The target is a bacterial CENP-V/GFA domain-containing protein.

Target sequence: MVASISGSIQGDECIESYFFCQHCGVYTVEVYWDMFSGDEKASVHGPVSKAEGDAQVELIGQCSRPWDKKCRCPAHLSYFGESLD

Starting nanobody, numbered sequentially along the chain: QVQLVESGGGLVQAGGSLRLSCAASRRSVSNFNAAWFRQAPGKEREFVAKIRFKNGATTYGDSVKGRFTISRDKGKNTVYLQMDSLKPEDTAVYYCAASGVRIDTSRESEFDYWGQGTQVTVSS

In silico complex, binder last:
């Protein structure tokens, strides 16, 4: 895992995790949701280009508290958008 | 309990226009990349249009380019497909979809959330 960021949108909590495959030169992204209703969902996405994955990892790296779902730093707001709790 | 609900389908004459809407029950879903797909009877589902959450960038399938416009409102809970210059070949069930990832994708397998579909019928 190269980077991970946690957030909350209207009580729906998520963790989005970035994995880089050195041999493949691409990312996979794991997205985990814990919905306010109690429903849980996990999904794995990819391949994601190295360029696009690197950009997201760099953005996450601008946050000192990426694990904090309550963080509202500029990186969190840029990543999750204005709907961020 | 996340739902996408399409509306605005119906019967229209060739050359006419329709506007489809897709409402998301949760903002967490509407913050993903959104797309429209369609499936005509006896055919495989095909990509129509997508709009990227991050920057609003749009992409269109070749058969609809220049005639269809995807958009979303500032609330980001609703996505629209404006369909102009409709042809009988546009007859299909239209599905709204939202990706499960914030990364740009047009691959059907990367869309985790799907509506039930709305019928569009274009008569000659």
């Amino acid at each position: 895992m190269v980077a991970s960021i946690s957030g909350s949108i209207q009580g729906d909590e998520c963790i989005e995790s970035y994995f880089f495959c050195q041999h493949c030169g691409v990312y996979t992204v794991e997205v985990y949701w814990d919905m306010f209703s109690g429903d849980e969902k996990a999904s794995v996405h990819g391949p994601v280009s190295k360029a696009e994955g690197d950009a997201q990892v760099e953005l996450i790296g601008q946050c000192s508290r990426p694990w904090d779902k309550k963080c509202r730093c500029p990186a969190h707001l840029s990543y999750f958008g204005e709907s961020l709790d | 309990q996340v739902q996408l609900v399409e509306s605005g389908g119906g019967l229209v004459q060739a050359g006419g226009s329709l506007r489809l809407s897709c409402a998301a029950s949760r903002r967490s879903v509407s913050n993903f990349n959104a797309a429209w797909f369609r499936q005509a009877p006896g055919k495989e589902r095909e990509f129509v249009a997508k709009i990227r959450f991050k920057n609003g960038a749009t992409t269109y399938g070749d058969s609809v380019k220049g005639r269809f416009t995807i958009s979303r409102d500032k609330g980001k809970n609703t996505v629209y497909l404006q369909m102009d210059s409709l042809k009988p070949e546009d007859t299909a069930v239209y599905y709204c979809a939202a990706s499960g990832v914030r990364i740009d994708t047009s691959r059907e397998s990367e869309f985790d959330y799907w509506g039930q579909g709305t019928q569009v019928t274009v008569s000659s």

All structures and binding effects described here are computed, not measured.

## Mutant 1: R26K and R52Y

In the starting design, our first baseline, binder R26 in CDR1 forms a salt bridge with target D12 and hydrogen bonds to the backbone of target Q10. Binder R52 in CDR2 pairs with target E52. Making R26K and R52Y together is predicted to weaken binding. No reliable pose emerges. Tyrosine cannot form a salt bridge and lysine has fewer hydrogen-bonding options than arginine, so either change could be responsible.

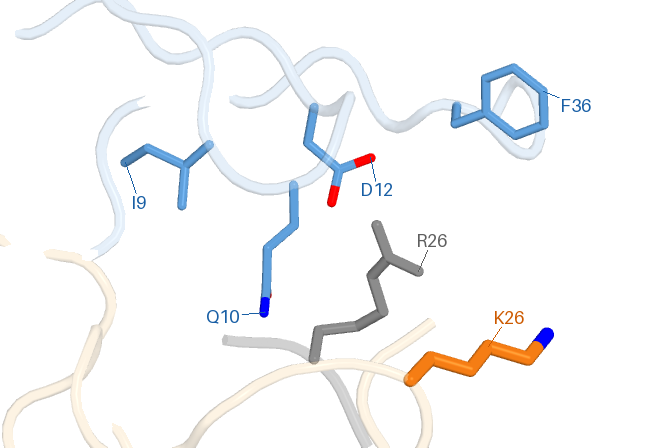
R26K beside target I9, Q10, D12 and F36, with the old side chain gray, the new one orange and target residues blue. Here and below, any dashes link polar atoms that lie close in one sampled model; the discussion ignores those that don't recur across predictions.

## Mutant 2: R26N

R26N alone puts a short, neutral amide in place of the arginine that reaches target Q10 and D12. This is expected to reduce affinity. The bound geometry is uncertain, but asparagine may be too short to keep those contacts or find substitutes.

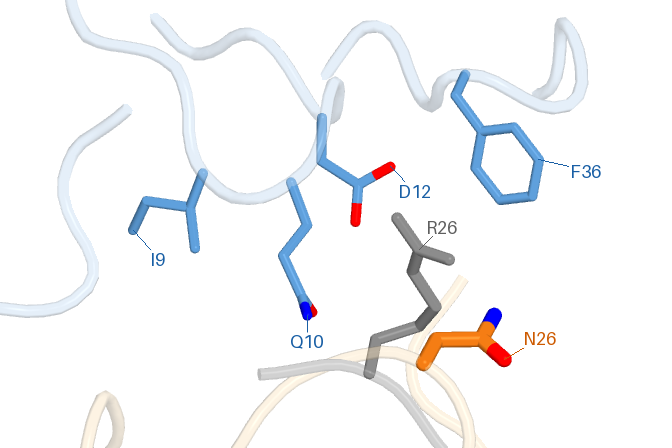
R26N overlaid on the baseline pose, near target I9, Q10, D12 and F36.

## Mutant 3: R102F

Binder R102 in CDR3 makes a salt bridge with target E16 and lies against target Y79 and F80. R102F leaves predicted binding about the same and is not kept. The ring contacts the same residues, and the backbone of binder G100 gains a hydrogen bond to target W33. Together these may offset the lost charge pair.

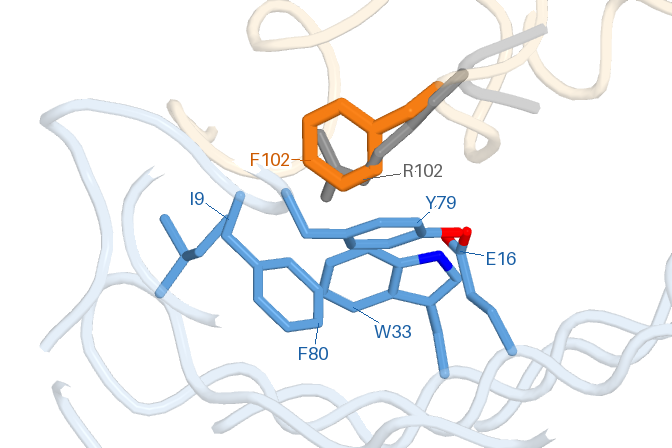
R102F among target I9, E16, W33, Y79 and F80.

## Mutant 4: N31I

N31I replaces a CDR1 asparagine that hydrogen bonds to target S83. The change is predicted to weaken binding greatly. There is no dependable structure to inspect, though a branched hydrocarbon plausibly fits poorly where an amide had a polar partner.

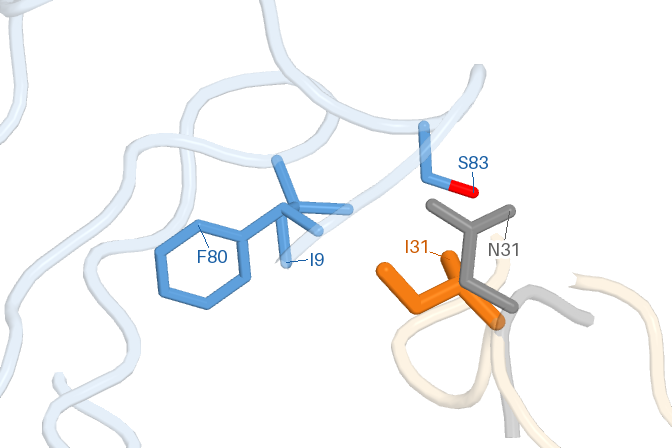
N31I near target I9, F80 and S83.

## Mutant 5: R26P

R26P swaps the arginine bonded to target Q10 and D12 for proline. It is expected to reduce affinity sharply, and the binder cannot be placed with confidence. Beyond removing the charge, proline restricts the backbone and may distort CDR1, which would explain why it fares worse than asparagine.

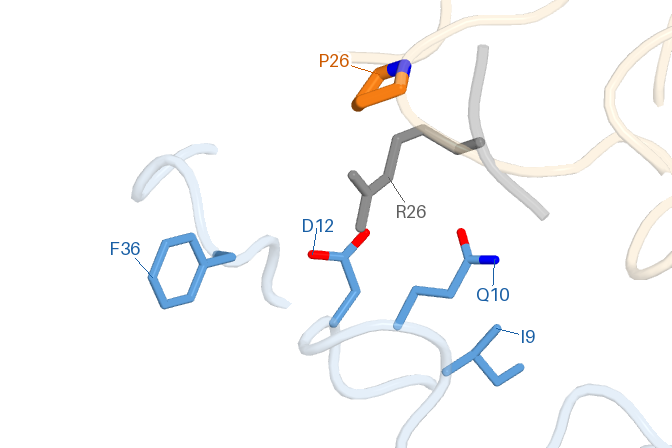
R26P alongside target I9, Q10, D12 and F36.

## Mutant 6: F53A and E110F

F53A trims a CDR2 ring that only grazes target F80, while E110F replaces a CDR3 glutamate that rests on target H45 and hydrogen bonds to it. The pair is predicted to strengthen binding and becomes the baseline.

Binder A53 has no lasting contact, whereas F110 covers target H45, G46 and V48. The pose shifts: binder K54 now bonds to the backbone of target S78, and binder R26 gains target M35 while losing its bond to target Q10. Broader packing by F110 is a likely contributor, but the two changes are not tested separately.

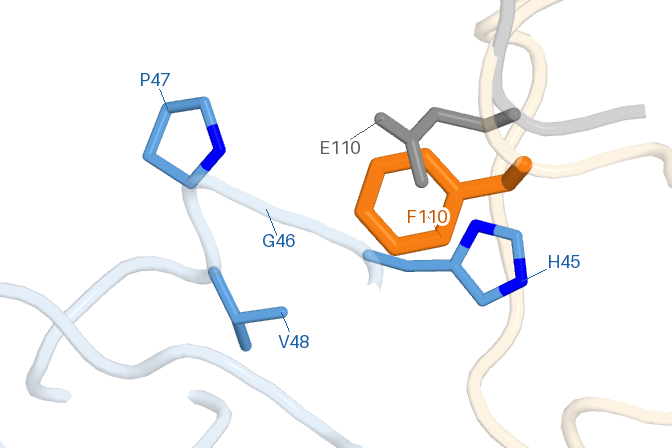
E110F with target H45, G46, P47 and V48.

## Mutant 7: K54I and S109Y

Binder K54 hydrogen bonds to the backbone of target S78, and binder S109 uses its own backbone to bond to target H45. Combining K54I with S109Y is expected to reduce affinity. Binder I54 now leans on target F80, and Y109 on target G46 and P47, while binder R102 loses a bond to the backbone of target F80. The added packing apparently does not repay the lost hydrogen bonds.

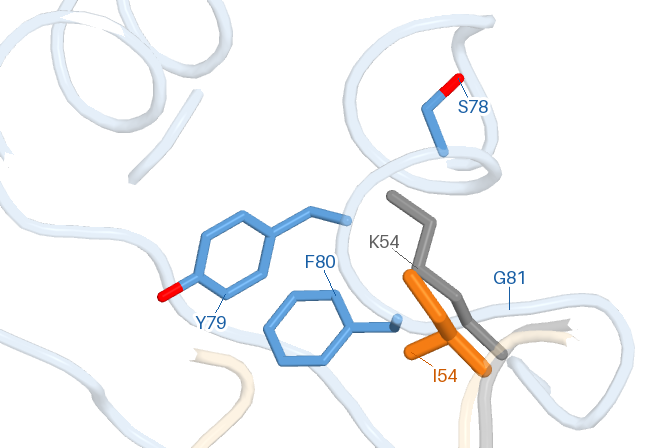
K54I next to target S78, Y79, F80 and G81.

## Mutant 8: R102Q and Y113W

In the current baseline, binder R102 lies against target E16, Y79 and F80, with its backbone bonded to E16. Binder Y113 in CDR3 rests on target K41. With R102Q and Y113W, expected affinity is essentially unchanged, and neither is kept. Binder Q102 retains the backbone bond and target Y79 but lets go of F80, while binder W113 spreads across target W33, M35 and K41. A loss and a gain may cancel, or both changes may be neutral.

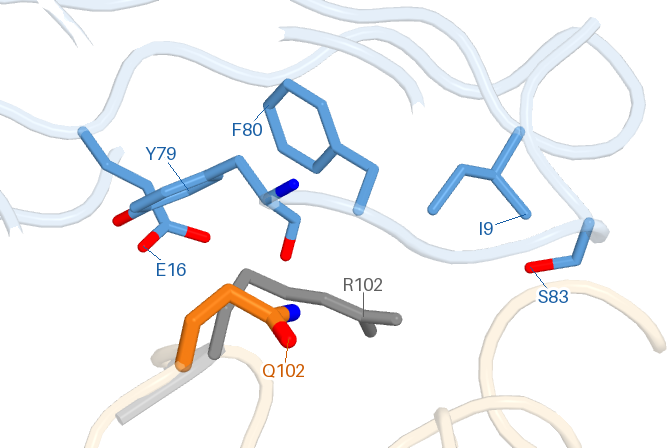
R102Q near target I9, E16, Y79, F80 and S83.

## Mutant 9: Y113E

Y113E exchanges the ring resting on target K41 for a carboxylate. This is predicted to weaken binding substantially. Binder E113 does form a salt bridge with K41, but in CDR1 both R26 and S28 lose their bonds to target D12, which binder R27 takes up. An exposed charge pair competes with water, and the ring probably does more to hold the binder in position.

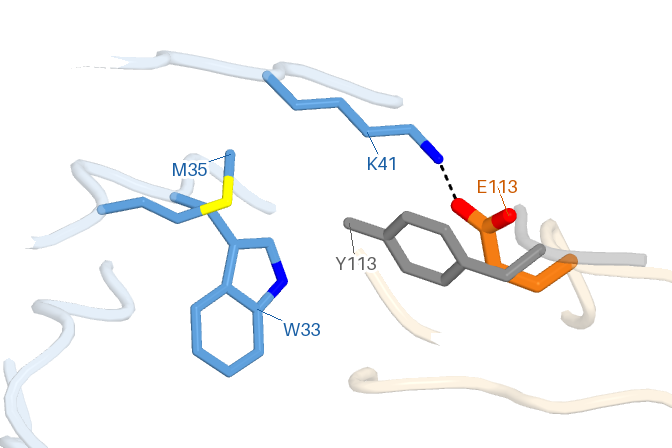
Y113E beside target W33, M35 and K41.

## Mutant 10: D104Y and S109L

D104Y and S109L both enlarge CDR3 residues. Binder D104 only brushes target E52, and the S109 backbone bonds to target H45. The combination is expected to reduce affinity greatly. No trustworthy pose results, so contacts cannot explain it, although the extra bulk might disturb the loop's shape.

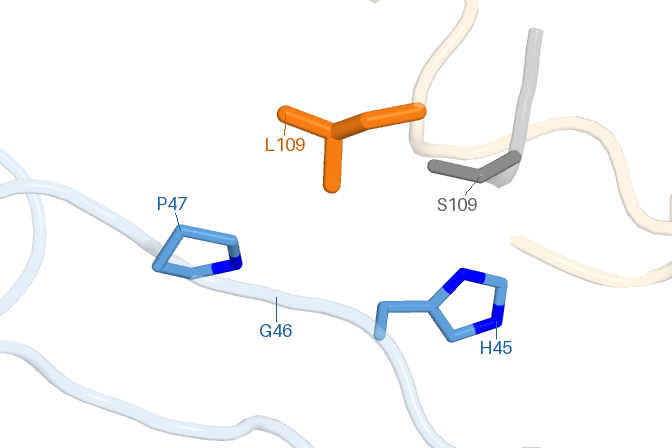
S109L by target H45, G46 and P47.

## Mutant 11: K54G and Y113E

K54G removes the side chain bonded to the backbone of target S78, and Y113E again replaces the ring on target K41. Together they are predicted to weaken binding severely, and the bound arrangement is unresolved. Since Y113E is already very costly alone, this says little about the glycine.

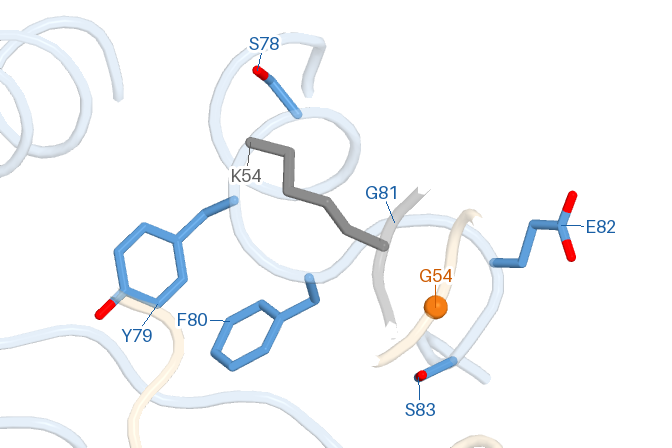
K54G along target S78 through S83.

## Mutant 12: R102T

R102T shortens the CDR3 residue that spans target E16, Y79 and F80. It is expected to enhance affinity and joins the baseline.

Binder T102 keeps the backbone bond to target E16 and the contact with Y79, and its hydroxyl adds a bond to E16. Elsewhere, binder F32 meets target M35, binder K54 bonds to the backbone of target Y79, and the binder G100 backbone bonds to target W33. Threonine likely works because it holds E16 through both backbone and side chain, with little flexibility to give up.

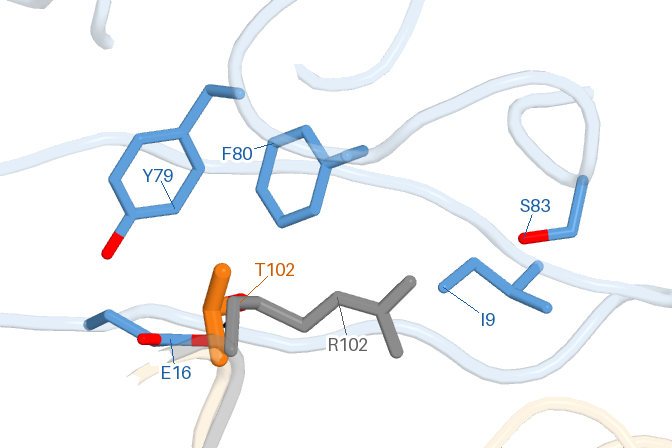
R102T with target I9, E16, Y79, F80 and S83.

## Mutant 13: T102F

T102F puts a ring in place of the threonine that bonds to target E16 and touches Y79. The change is predicted to weaken binding. Binder F102 keeps the backbone bond and contacts target I9, C14, E16, W33, Y79, F80 and S83, but has no hydroxyl for E16. That specific bond seems worth more than broad packing, consistent with phenylalanine merely matching arginine earlier.

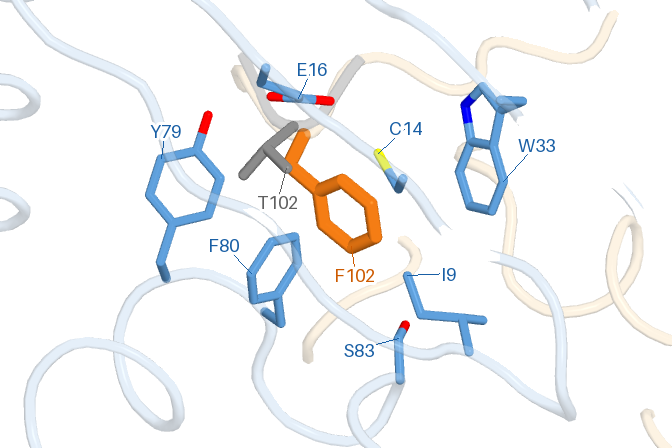
T102F among target I9, C14, E16, W33, Y79, F80 and S83.

## Mutant 14: S109V and D112S

Binder D112 sits against target K41 and hydrogen bonds to target S43 and H45, while the binder S109 backbone also bonds to H45. S109V with D112S is expected to reduce affinity markedly. Both new residues make only glancing contact. Serine probably lacks the reach and charge to stand in for aspartate, though valine may also displace the backbone.

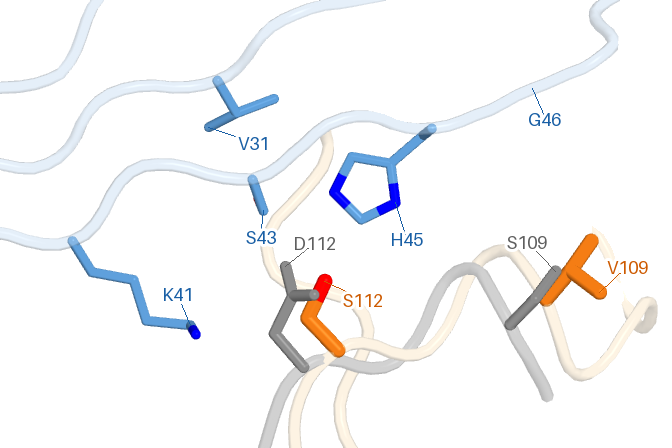
D112S and S109V near target V31, K41, S43, H45 and G46.

## Mutant 15: T102I and I103M

T102I removes the hydroxyl bonded to target E16, and I103M replaces a branched residue nestled against target Y18, V48 and E52. This mutant is predicted to weaken binding greatly. Binder I102 keeps the backbone bond and adds contact with target F80, while binder M103 loses target E52. The missing hydroxyl and methionine's greater flexibility could both contribute.

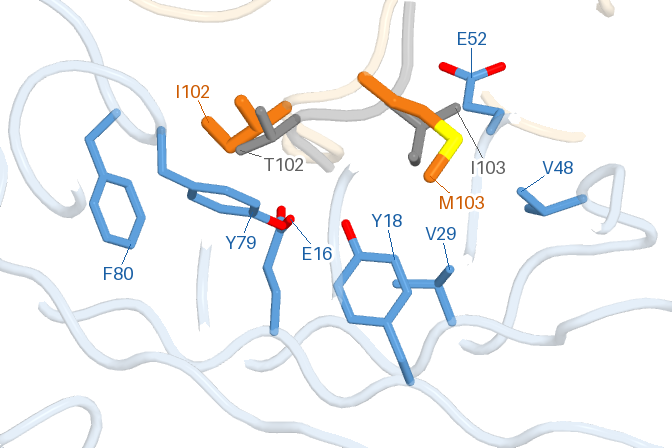
I103M and T102I with target E16, Y18, V29, V48, E52, Y79 and F80.

## Mutant 16: R26Q and G100T

Binder R26 pairs with target D12 and touches M35, while binder G100 in CDR3 offers only a backbone bond to target W33. R26Q plus G100T is predicted to strengthen binding, and both enter the baseline.

Binder Q26 finds different partners, hydrogen bonding to target S37 and D39. Binder T100 keeps the backbone bond, lies against target W33 and bonds to target S43. Binder N31 also gains a bond to the backbone of target I9. Threonine plausibly fills space that glycine left empty, and glutamine reaches farther than asparagine, but neither change can be credited alone.

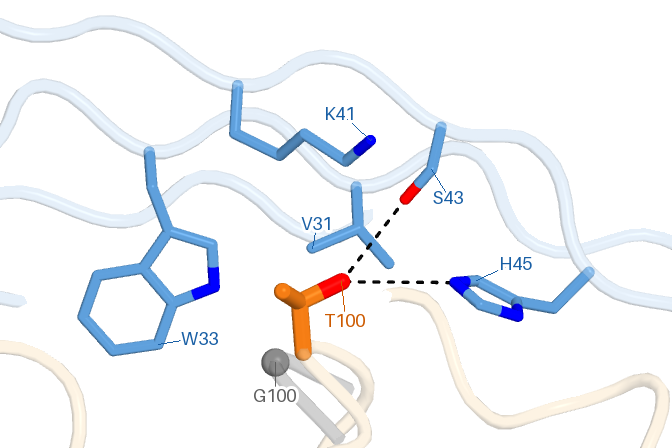
G100T beside target V31, W33, K41, S43 and H45.

## Mutant 17: S28I and S30Q

In CDR1, binder S28 hydrogen bonds to target D12 and touches M35, while binder S30 just skims target Q10. S28I with S30Q is expected to reduce affinity sharply. Binder I28 makes no stable contact, Q30 only grazes target Q10 and S83, and binder N31 loses its bond to target I9. Losing the serine's bond to D12 is a likely cause, even though binder R27 gains a salt bridge there.

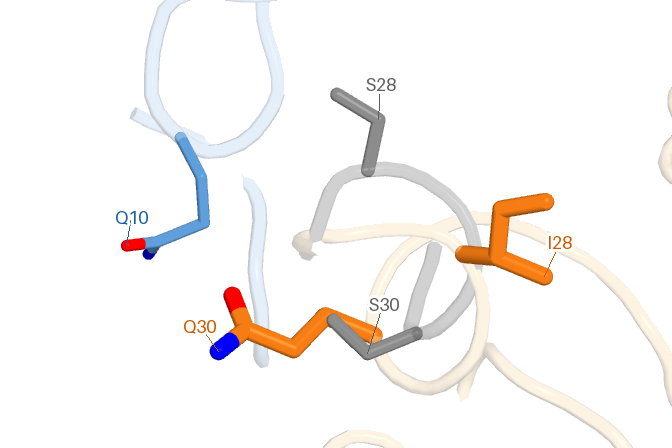
S28I and S30Q near target Q10, with the baseline binder overlaid on the mutant's pose.

## The best design and what the target favors

Mutant 16 is the best overall. Relative to the start it carries R26Q, F53A, G100T, R102T and E110F, which together are predicted to strengthen binding greatly, with a confidently modelled interface.

Final sequence: QVQLVESGGGLVQAGGSLRLSCAASQRSVSNFNAAWFRQAPGKEREFVAKIRAKNGATTYGDSVKGRFTISRDKGKNTVYLQMDSLKPEDTAVYYCAASTVTIDTSRESFFDYWGQGTQVTVSS

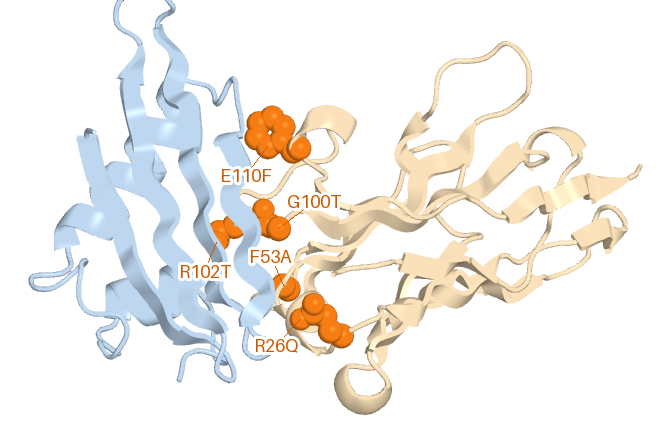
The final complex, with the target pale blue, the binder pale orange and side chains that differ from the start as orange spheres.

In CDR3, the predictions favor small hydroxyl-bearing residues at binder positions 100 and 102, the first facing target W33 and S43 and the second target E16. The evidence is cleanest at 102, where threonine was tested alone. Around them, the models favor hydrophobic packing: binder V101 on target V29, V31 and H45, I103 on target Y18 and E52, and F110 on target H45, G46 and V48. They also favor keeping aspartate at 112 to bond with target H45, and an aromatic ring at 113 against target K41.

In the other loops, the preference is mostly for hydrogen bonding: binder Q26 to target S37 and D39, S28 and N31 to target D12, and K54 to the backbone of target S78. Binder F32 adds a ring against target W33 and M35.

The predictions argue against proline at binder position 26, isoleucine at 31 and glutamate at 113. Larger hydrophobic residues at 28 and 109 also look risky, though these appear only in paired changes. More packing or a new salt bridge is often a poor trade here when it costs a well-placed hydrogen bond.